Side-chain swaps in a minibinder against a Deltaproteobacteria metallopeptidase family protein

The surface this binder covers is made of helices and neighboring loops, with several histidines among a mix of aromatic, polar and charged side chains. It belongs to a metallopeptidase family protein from a Deltaproteobacteria bacterium.

Target sequence: MRDAVAGLPAALATGRPQDVEAVAQRIGNGICTSLRVPQVVVRVELRRPPTGRGELHGLYTPANGRGRDVIRVWMITAKRGHVVAYRTFLRTLLHEICHHLDYTYLHLRDSLHTQGFYQRESSLFHALGAGDVDSS

Starting minibinder, 67 residues: MGLEDFFSKELLEKLVKYGVIIKKGDEYFPNEETIKKQKKNLEGLKEKLEEEVDEDDASFAINFLFH

Here is the predicted structure of the unmutated complex.
Amino acid sequence: MRDAVAGLPAALATGRPQDVEAVAQRIGNGICTSLRVPQVVVRVELRRPPTGRGELHGLYTPANGRGRDVIRVWMITAKRGHVVAYRTFLRTLLHEICHHLDYTYLHLRDSLHTQGFYQRESSLFHALGAGDVDSS
Amino acid sequence: MGLEDFFSKELLEKLVKYGVIIKKGDEYFPNEETIKKQKKNLEGLKEKLEEEVDEDDASFAINFLFH
């Protein structure tokens, strides 16, 4: 997992969604394998489709009995068209993974944005991106 | 630790101003009722935030709190 996270800045610098998706999928795979939960498909796309809703950076779509659970993450900011910052991308990806874990690891009925949800997300983020590798 | 890990101090202050998070002493909590109500008008909240913070920070906050 940490090796895949370390590769994310270089993947983002390519500007190619397929390169970022490969790294993001490895991050998702590592987390799901470590927690012994079902894998989630990670799709990375360049631009989000136009919607009437607020701006999305990521989205978790559960399979609901058909197909596979899917996370989508978009690389480009809607207004400026710039590739999102590394930390923004990682936070977005982990946020959607936390929704997956609420259902598959914690077996919650609903994945709500509670204080507990954000505490769990913070813990995961620091375990992966705290920079402890650099301080060793 | 929780919400405060993901936002700058300036952005936290704006999110408190708009009622989407609650500050209790030095701790921050999601305002779950306001988040539910604001889900109907995310564009308006995003526009207000964009007037005071960077576009990318505003977009991140909206996704992070509502999706």
């Amino acid at each position: 997992m940490r090796d895949a996270v370390a590769g994310l800045p270089a993947a983002l610098a390519t500007g190619r969604p397929q390169d970022v998706e490969a790294v993001a999928q490895r991050i998702g795979n590592g987390i799901c394998t470590s927690l012994r939960v079902p894998q989630v498909v990670v799709r990375v796309e360049l631009r989000r489709p136009p919607t009437g809703r607020g701006e999305l950076h990521g989205l978790y779509t559960p399979a609901n009995g058909r197909g596979r659970d899917v996370i989508r993450v978009w690389m480009i900011t809607a207004k400026r068209g710039h590739v999102v910052a590394y930390r923004t991308f990682l936070r977005t990806l982990l946020h959607e993974i936390c929704h997956h874990l609420d259902y598959t690891y914690l077996h919650l009925r609903d994945s709500l944005h509670t204080q507990g949800f954000y505490q769990r997300e913070s813990s995961l983020f620091h375990a992966l991106g705290a920079g402890d590798v650099d301080s060793s | 630790m929780g919400l405060e890990d993901f936002f700058s101090k300036e952005l936290l202050e704006k999110l408190v101003k708009y009622g989407v998070i609650i500050k209790k002493g030095d701790e921050y909590f999601p305002n779950e009722e306001t988040i539910k109500k604001q889900k109907k008008n995310l564009e308006g909240l995003k526009e207000k935030l964009e007037e005071e913070v960077d576009e990318d920070d505003a977009s991140f906050a909206i996704n992070f709190l509502f999706h």

All structures and all shifts in binding described here are computed, and none has been checked by experiment. Each step makes one or more swaps in the reference, meaning the best design so far, and is compared with it. Target residues are always identified as such; all others are the binder's.

Step 1 is Asp56→Tyr + Asn63→Tyr + His67→Asp. In helix 4, Asp56 rests on target Thr77 and Asn63 on target Leu56 and His57, while terminal His67 contacts target Leu56 and His99. The combination appears to impair predicted binding. The variant has no reliable placement on the target, and no single swap can be blamed.

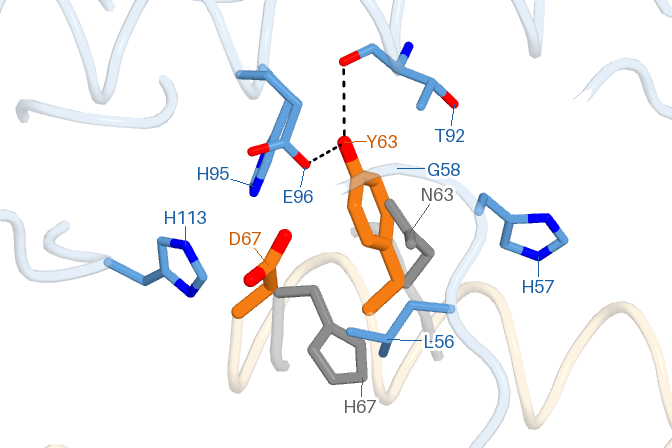
Asn63→Tyr and His67→Asp near target Leu56, His57 and Glu96, with old side chains gray, new ones orange and target residues blue. The close-ups each come from a single predicted structure, whose polar contacts are dashed; some don't hold up in repeat predictions, and the text doesn't count them.

Step 2 is Phe6→Asn + Pro30→Leu + Ser59→His. Loop residue Phe6 lies against target Arg91, Glu121, Ser122 and Phe125; Pro30 covers target Thr114, Gln115 and Tyr118; Ser59 grazes target Glu55 and His57. In the model, these swaps render the binder less sticky. No dependable complex emerges, and losing the phenyl ring is only one possible cause.

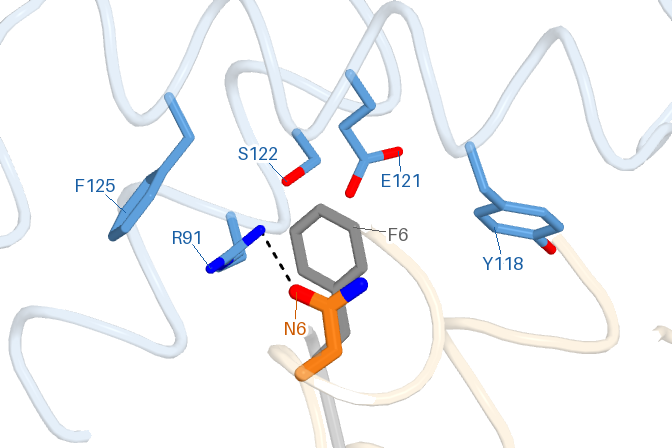
Phe6→Asn among target Arg91, Tyr118, Glu121, Ser122 and Phe125.

Step 3 is Phe29→Tyr + Asn63→Gln + His67→Asn. Phe29, in strand 2, touches target Gln115, while Asn63 and His67 share target Leu56. The bottom line is that predicted binding is about the same, so the reference stays. Tyr29 keeps its contact, and Gln63 hydrogen-bonds to target Glu96 and the target Gly58 backbone. Positions 63 and 67 both leave target Leu56, so gains and losses may cancel.

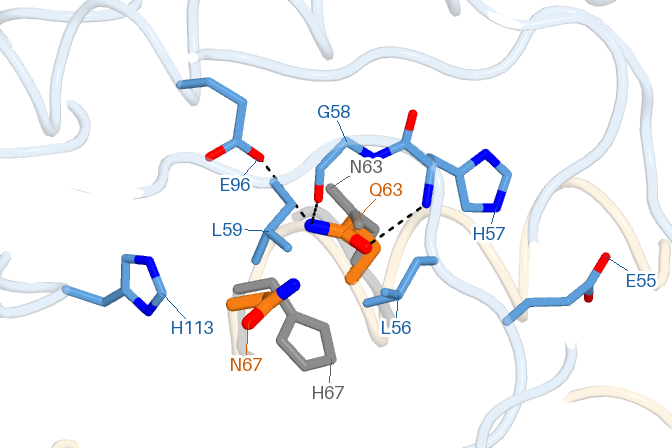
Asn63→Gln and His67→Asn near target Leu56, His57, Gly58 and Glu96.

Step 4, Leu3→Val, shortens a loop side chain that leans on target Tyr118. Judged against the reference, the modelled hold is firmer, and Val3 is carried forward. It still meets that tyrosine and adds a backbone hydrogen bond to target Gln115. Phe6 gains contact with target Tyr118 while leaving target Phe125, suggesting that the smaller residue lets the loop settle differently.

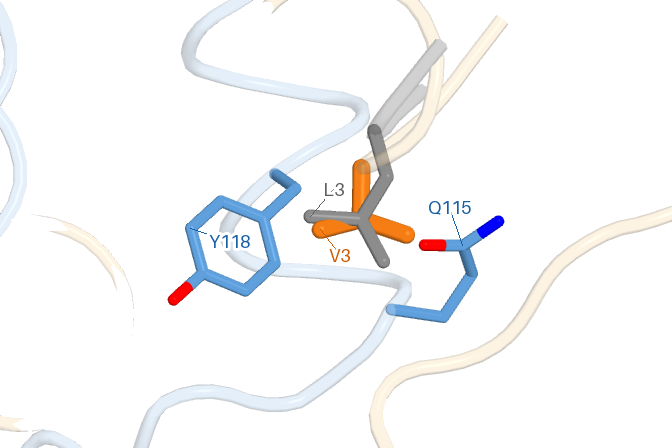
Leu3→Val beside target Gln115 and Tyr118.

Step 5, Pro30→Val, replaces the strand 2 residue lying across target Thr114, Gln115 and Tyr118. With this swap, binding is expected to be poorer. Val30 makes a backbone hydrogen bond to target Gln115 but packs only against target Tyr118, and Val3 loses its hydrogen bond. Proline's compact ring probably fits this patch more closely.

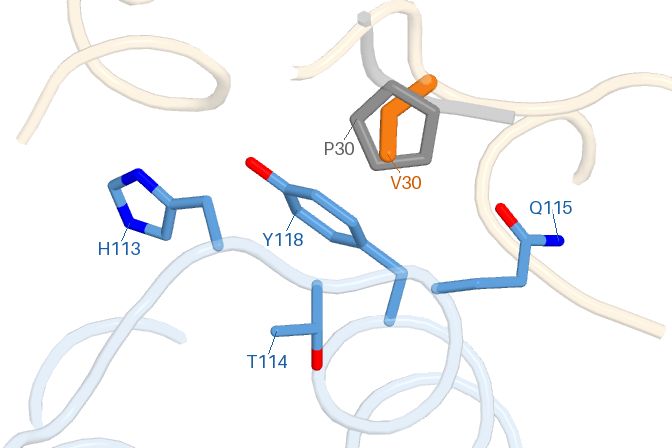
Pro30→Val beside target Thr114, Gln115 and Tyr118.

Step 6 looks at Asp5→Ile, in the loop where aspartate hydrogen-bonds to target Ser122 and His126. The predicted call is sharply reduced binding. No trustworthy bound arrangement is found, plausibly because a hydrocarbon side chain cannot accept those bonds.

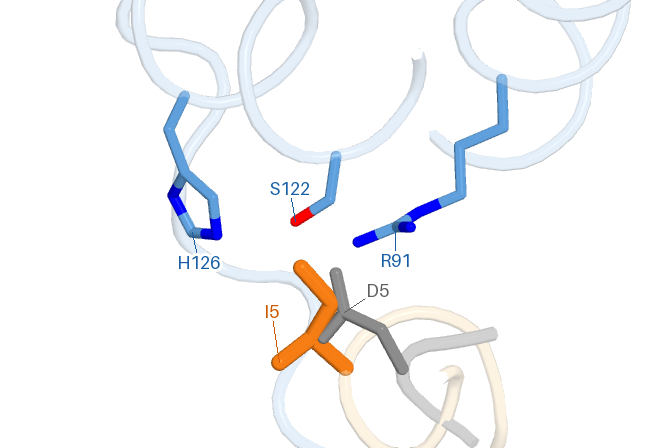
Asp5→Ile near target Arg91, Ser122 and His126.

Step 7, Phe6→Lys, replaces the ring nestled among target Arg91, Tyr118, Glu121 and Ser122. The swap appears to impair computed binding severely. The binder's placement becomes uncertain; partly burying a positive charge beside target Arg91 is probably costly, even with a glutamate nearby.

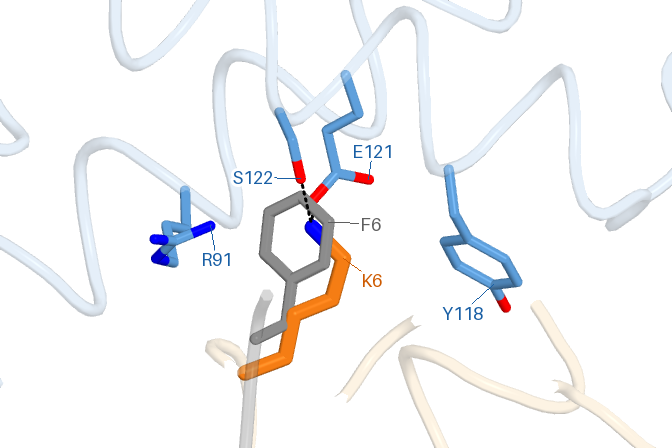
Phe6→Lys among target Arg91, Tyr118, Glu121 and Ser122.

Step 8, Asp5→Ser, puts a hydroxyl in place of the carboxylate bonded to target Ser122 and His126. As modelled, this renders the binder far less sticky, with no credible docking. Polarity alone seems insufficient, since serine can hydrogen-bond but lacks aspartate's charge and reach.

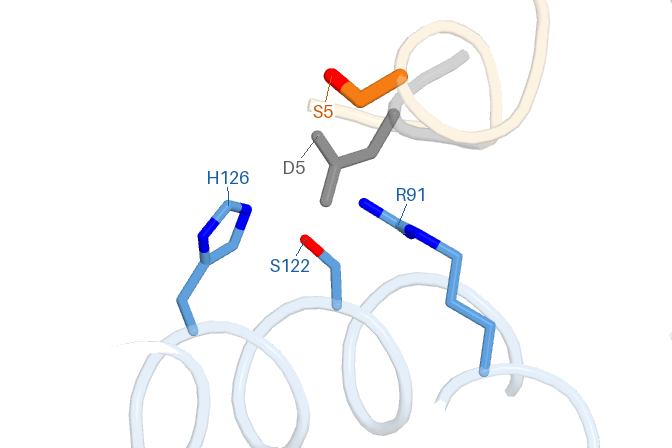
Asp5→Ser, laid onto the earlier design's pose, near target Arg91, Ser122 and His126.

Step 9 is Glu32→Lys + Phe64→Leu + His67→Asn. Glu32, in helix 2, touches target Thr114; Phe64, in helix 4, meets target His95, Tyr118 and Glu121; His67 rests on target Leu56. The bottom line is much poorer predicted binding. Without a reliable complex, the charge reversal cannot be separated from the loss of either ring.

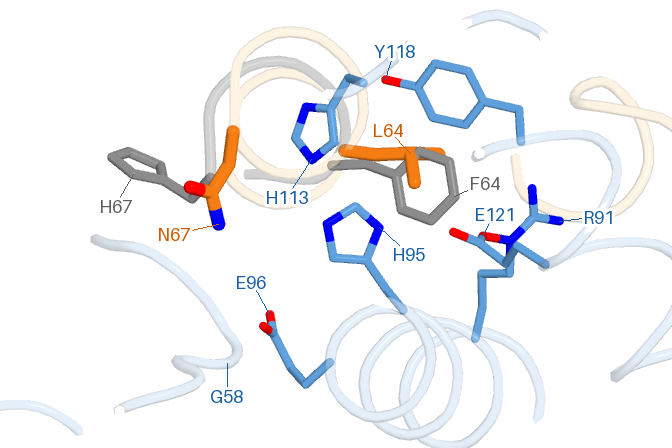
His67→Asn and Phe64→Leu near target His95, His113, Tyr118 and Glu121.

Step 10, Asp5→Glu, lengthens the acid that bonds to target Ser122 and His126. Against the reference, the computed hold is firmer, and Glu5 is kept. Both bonds persist and packing extends to target His126, while farther away Glu50 regains a salt bridge with target Lys79. The extra reach may let the binder seat more comfortably in this background.

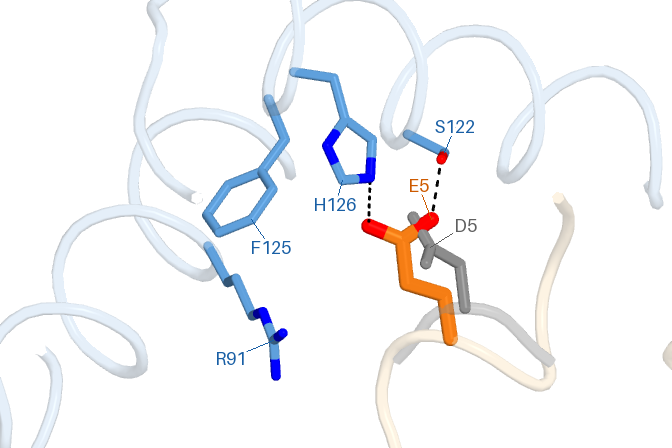
Asp5→Glu near target Arg91, Ser122, Phe125 and His126.

Step 11 is Glu32→His + Lys46→Gln. Glu32 lies against target Thr114, and Lys46, in helix 3, pairs with target Glu55 while sitting near the like charge of target Lys79. If both swaps are made, binding is expected to be far poorer. His32 only brushes the target, Gln46 bonds to the target Glu55 backbone, and Pro30 leaves target Thr114. Looser packing and the missing salt bridge could each contribute.

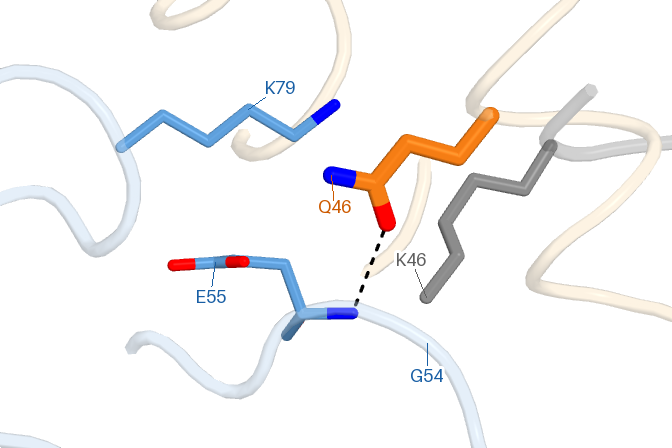
Lys46→Gln near target Gly54, Glu55 and Lys79.

Step 12 examines Asp54→Glu, at a loop position salt-bridged to target Arg80. The prediction is greatly reduced binding, and the variant finds no convincing position. Because the charge is unchanged, aspartate's length or its influence on loop shape may be what matters.

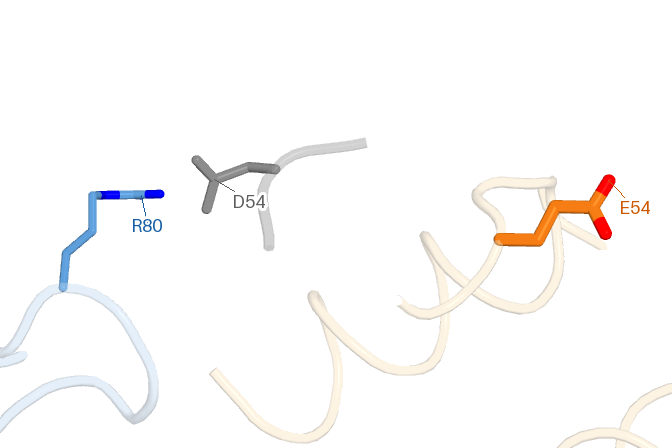
Asp54→Glu, laid onto the earlier design's pose, beside target Arg80.

Step 13 is Glu32→His + Asp54→Arg + Glu55→Arg. These acids contact target Thr114, Arg80 and Lys79, respectively. Together the swaps appear to impair modelled binding heavily. The bound geometry is unresolved, though arginines facing a basic target loop would plausibly be repelled.

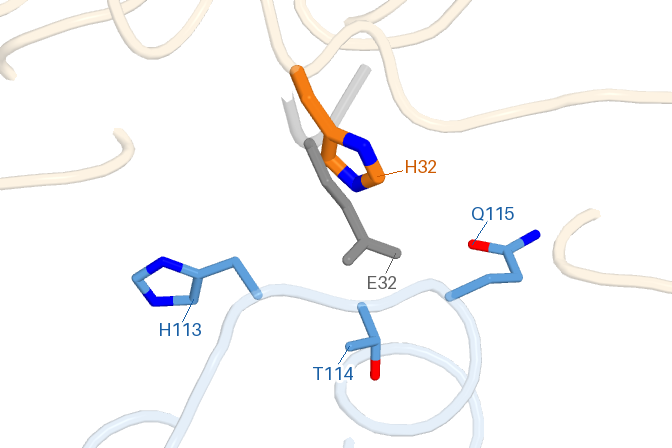
Glu32→His, laid onto the earlier design's pose, near target His113, Thr114 and Gln115.

Step 14, Phe64→Met, exchanges the ring touching target His95, Tyr118 and Glu121 for a flexible chain. In the model, the binder is about as sticky as before, and the reference stands. Met64 packs only against target His95 but keeps the backbone hydrogen bond to target Tyr118, so the ring seems dispensable.

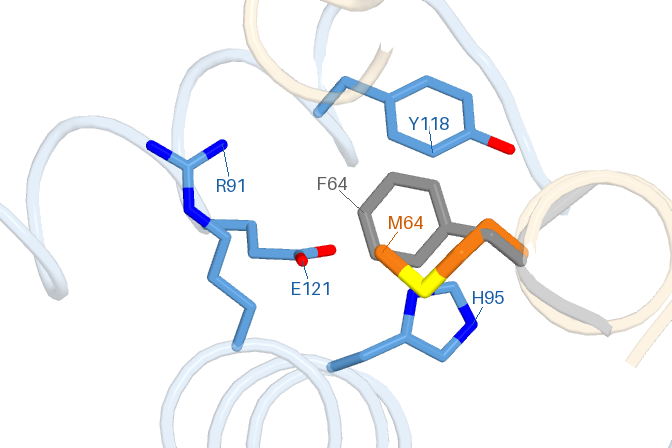
Phe64→Met among target Arg91, His95, Tyr118 and Glu121.

Step 15 is Phe6→Met + Asn63→Gln + Phe64→Met. Both phenylalanines touch target Tyr118 and Glu121, and Asn63 bonds to the target His57 backbone. The bottom line is improved predicted binding, and all three swaps enter the reference. Met6 keeps the ring's packing partners, Met64 meets target Arg91 and His95, and Gln63 adds bonds to target Glu96 and the target Gly58 backbone. Gln63 and Met64 each appear earlier without a gain, so the benefit may come from Met6 or from the combination.

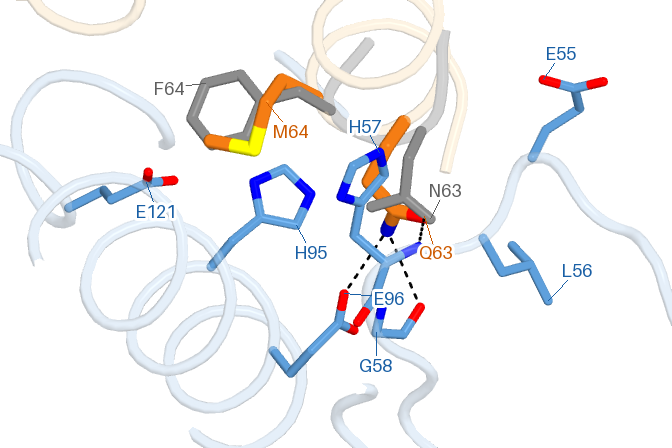
Asn63→Gln and Phe64→Met near target His57, Gly58, His95 and Glu96.

Step 16 is Gln38→Lys + Leu45→Phe, in helices 2 and 3, where neither residue consistently touches the target. Compared with the reference, the predicted hold is firmer, and both are retained. The new side chains make no lasting target contact either, so contacts do not explain the gain.

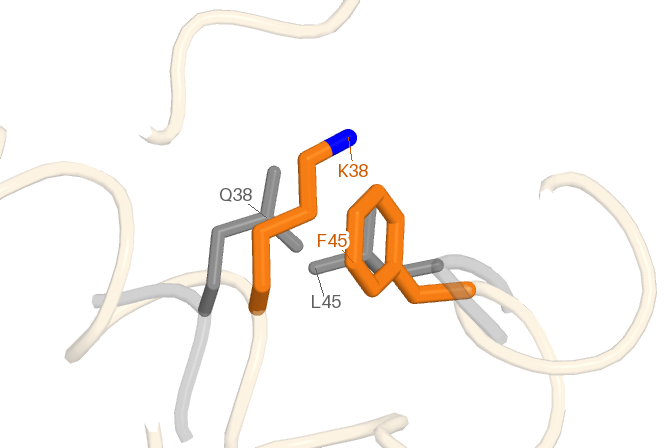
Gln38→Lys and Leu45→Phe, with no target residue close enough to draw.

Step 17 makes Pro30→Val in the current reference, where proline still spans target Thr114, Gln115 and Tyr118. Here, binding is expected to be much poorer. Val30 retains only target Tyr118, and Val3 again loses its bond to target Gln115, suggesting that proline also helps position the N-terminal loop.

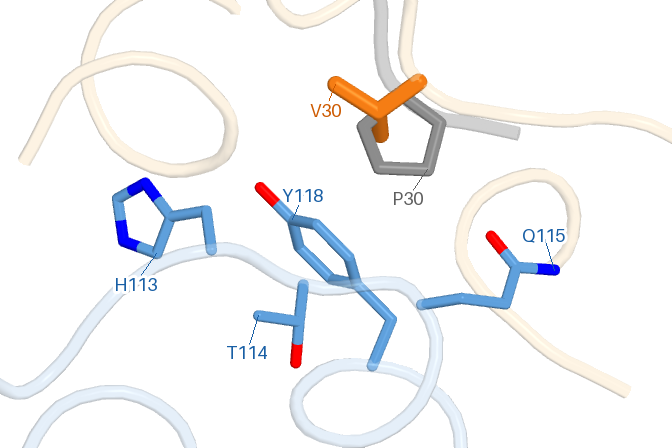
Pro30→Val near target His113, Thr114, Gln115 and Tyr118.

Step 18 looks at Glu5→Asp + Asp56→Glu + His67→Asn. Glu5 engages target Arg91, Ser122 and His126; Asp56 meets target Thr77 and Arg80; His67 contacts target Arg53, Glu55, Leu56 and His99. The predicted call is little change in binding, and none is adopted. Asp5 keeps the same partners, Glu56 moves its salt bridge from target Arg80 to target Arg48, and Asn67 keeps only the backbone bond to target His99. These shifts may offset one another.

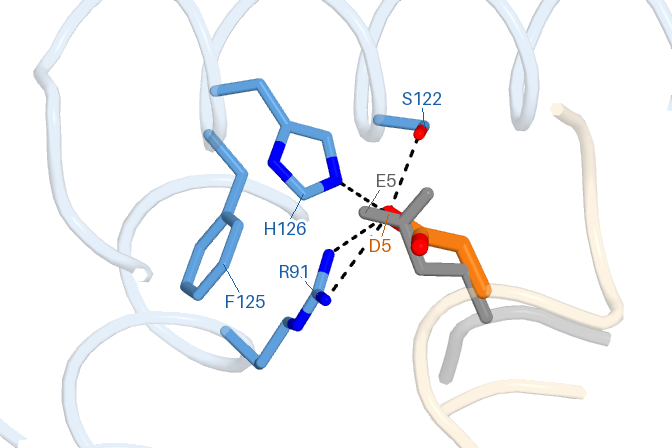
Glu5→Asp near target Arg91, Ser122, Phe125 and His126.

Step 19 is Asp54→Glu + Ser59→Pro + Leu65→Ile. Asp54 pairs with target Arg80, Ser59 hydrogen-bonds to target Glu55 and His57, and the Leu65 backbone bonds to target His113. The set appears to impair predicted binding greatly, leaving no reliable placement. Proline may distort helix 4, but Asp54→Glu could be enough, given step 12.

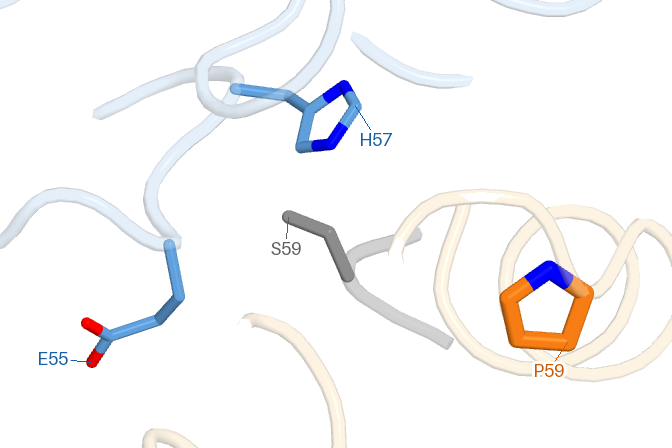
Ser59→Pro, laid onto the earlier design's pose, near target Glu55 and His57.

The best design overall comes from step 16 and carries Leu3→Val + Asp5→Glu + Phe6→Met + Gln38→Lys + Leu45→Phe + Asn63→Gln + Phe64→Met. It is predicted to bind far better than the start, with a confidently modelled interface.

Final sequence: MGVEEMFSKELLEKLVKYGVIIKKGDEYFPNEETIKKKKKNLEGFKEKLEEEVDEDDASFAIQMLFH

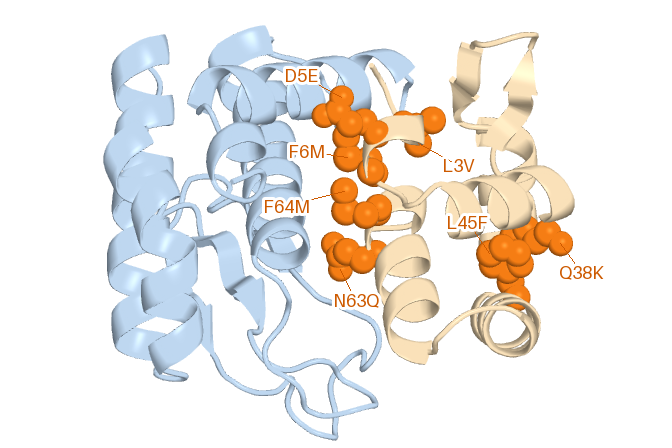
The whole final complex, with the target pale blue, the binder pale orange and side chains that differ from the start as orange spheres.

Along the target helix running through Gln115, Tyr118, Ser122 and His126, the predictions favor a compact valine at binder position 3, an acid at 5, preferably glutamate, and methionine or phenylalanine at 6. Proline at 30 completes that patch. In helix 4, they favor an amide at 63, where glutamine reaches target Gly58 and Glu96, and methionine or phenylalanine at 64 against target His95. Phe60 lies against target Thr88 and Arg91 but is never varied. Facing target Lys79 and Arg80, the best design keeps acids at 54 to 56, with aspartate specifically preferred at 54. Lys38 and Phe45 are favored as a pair, for unclear reasons.

The predictions argue against removing the acid at 5, placing lysine at 6, putting valine at 30 or lengthening Asp54. Replacing Glu32 or Lys46, facing the target's basic loop with arginines and putting proline in helix 4 also look risky, although that evidence comes only from combined swaps.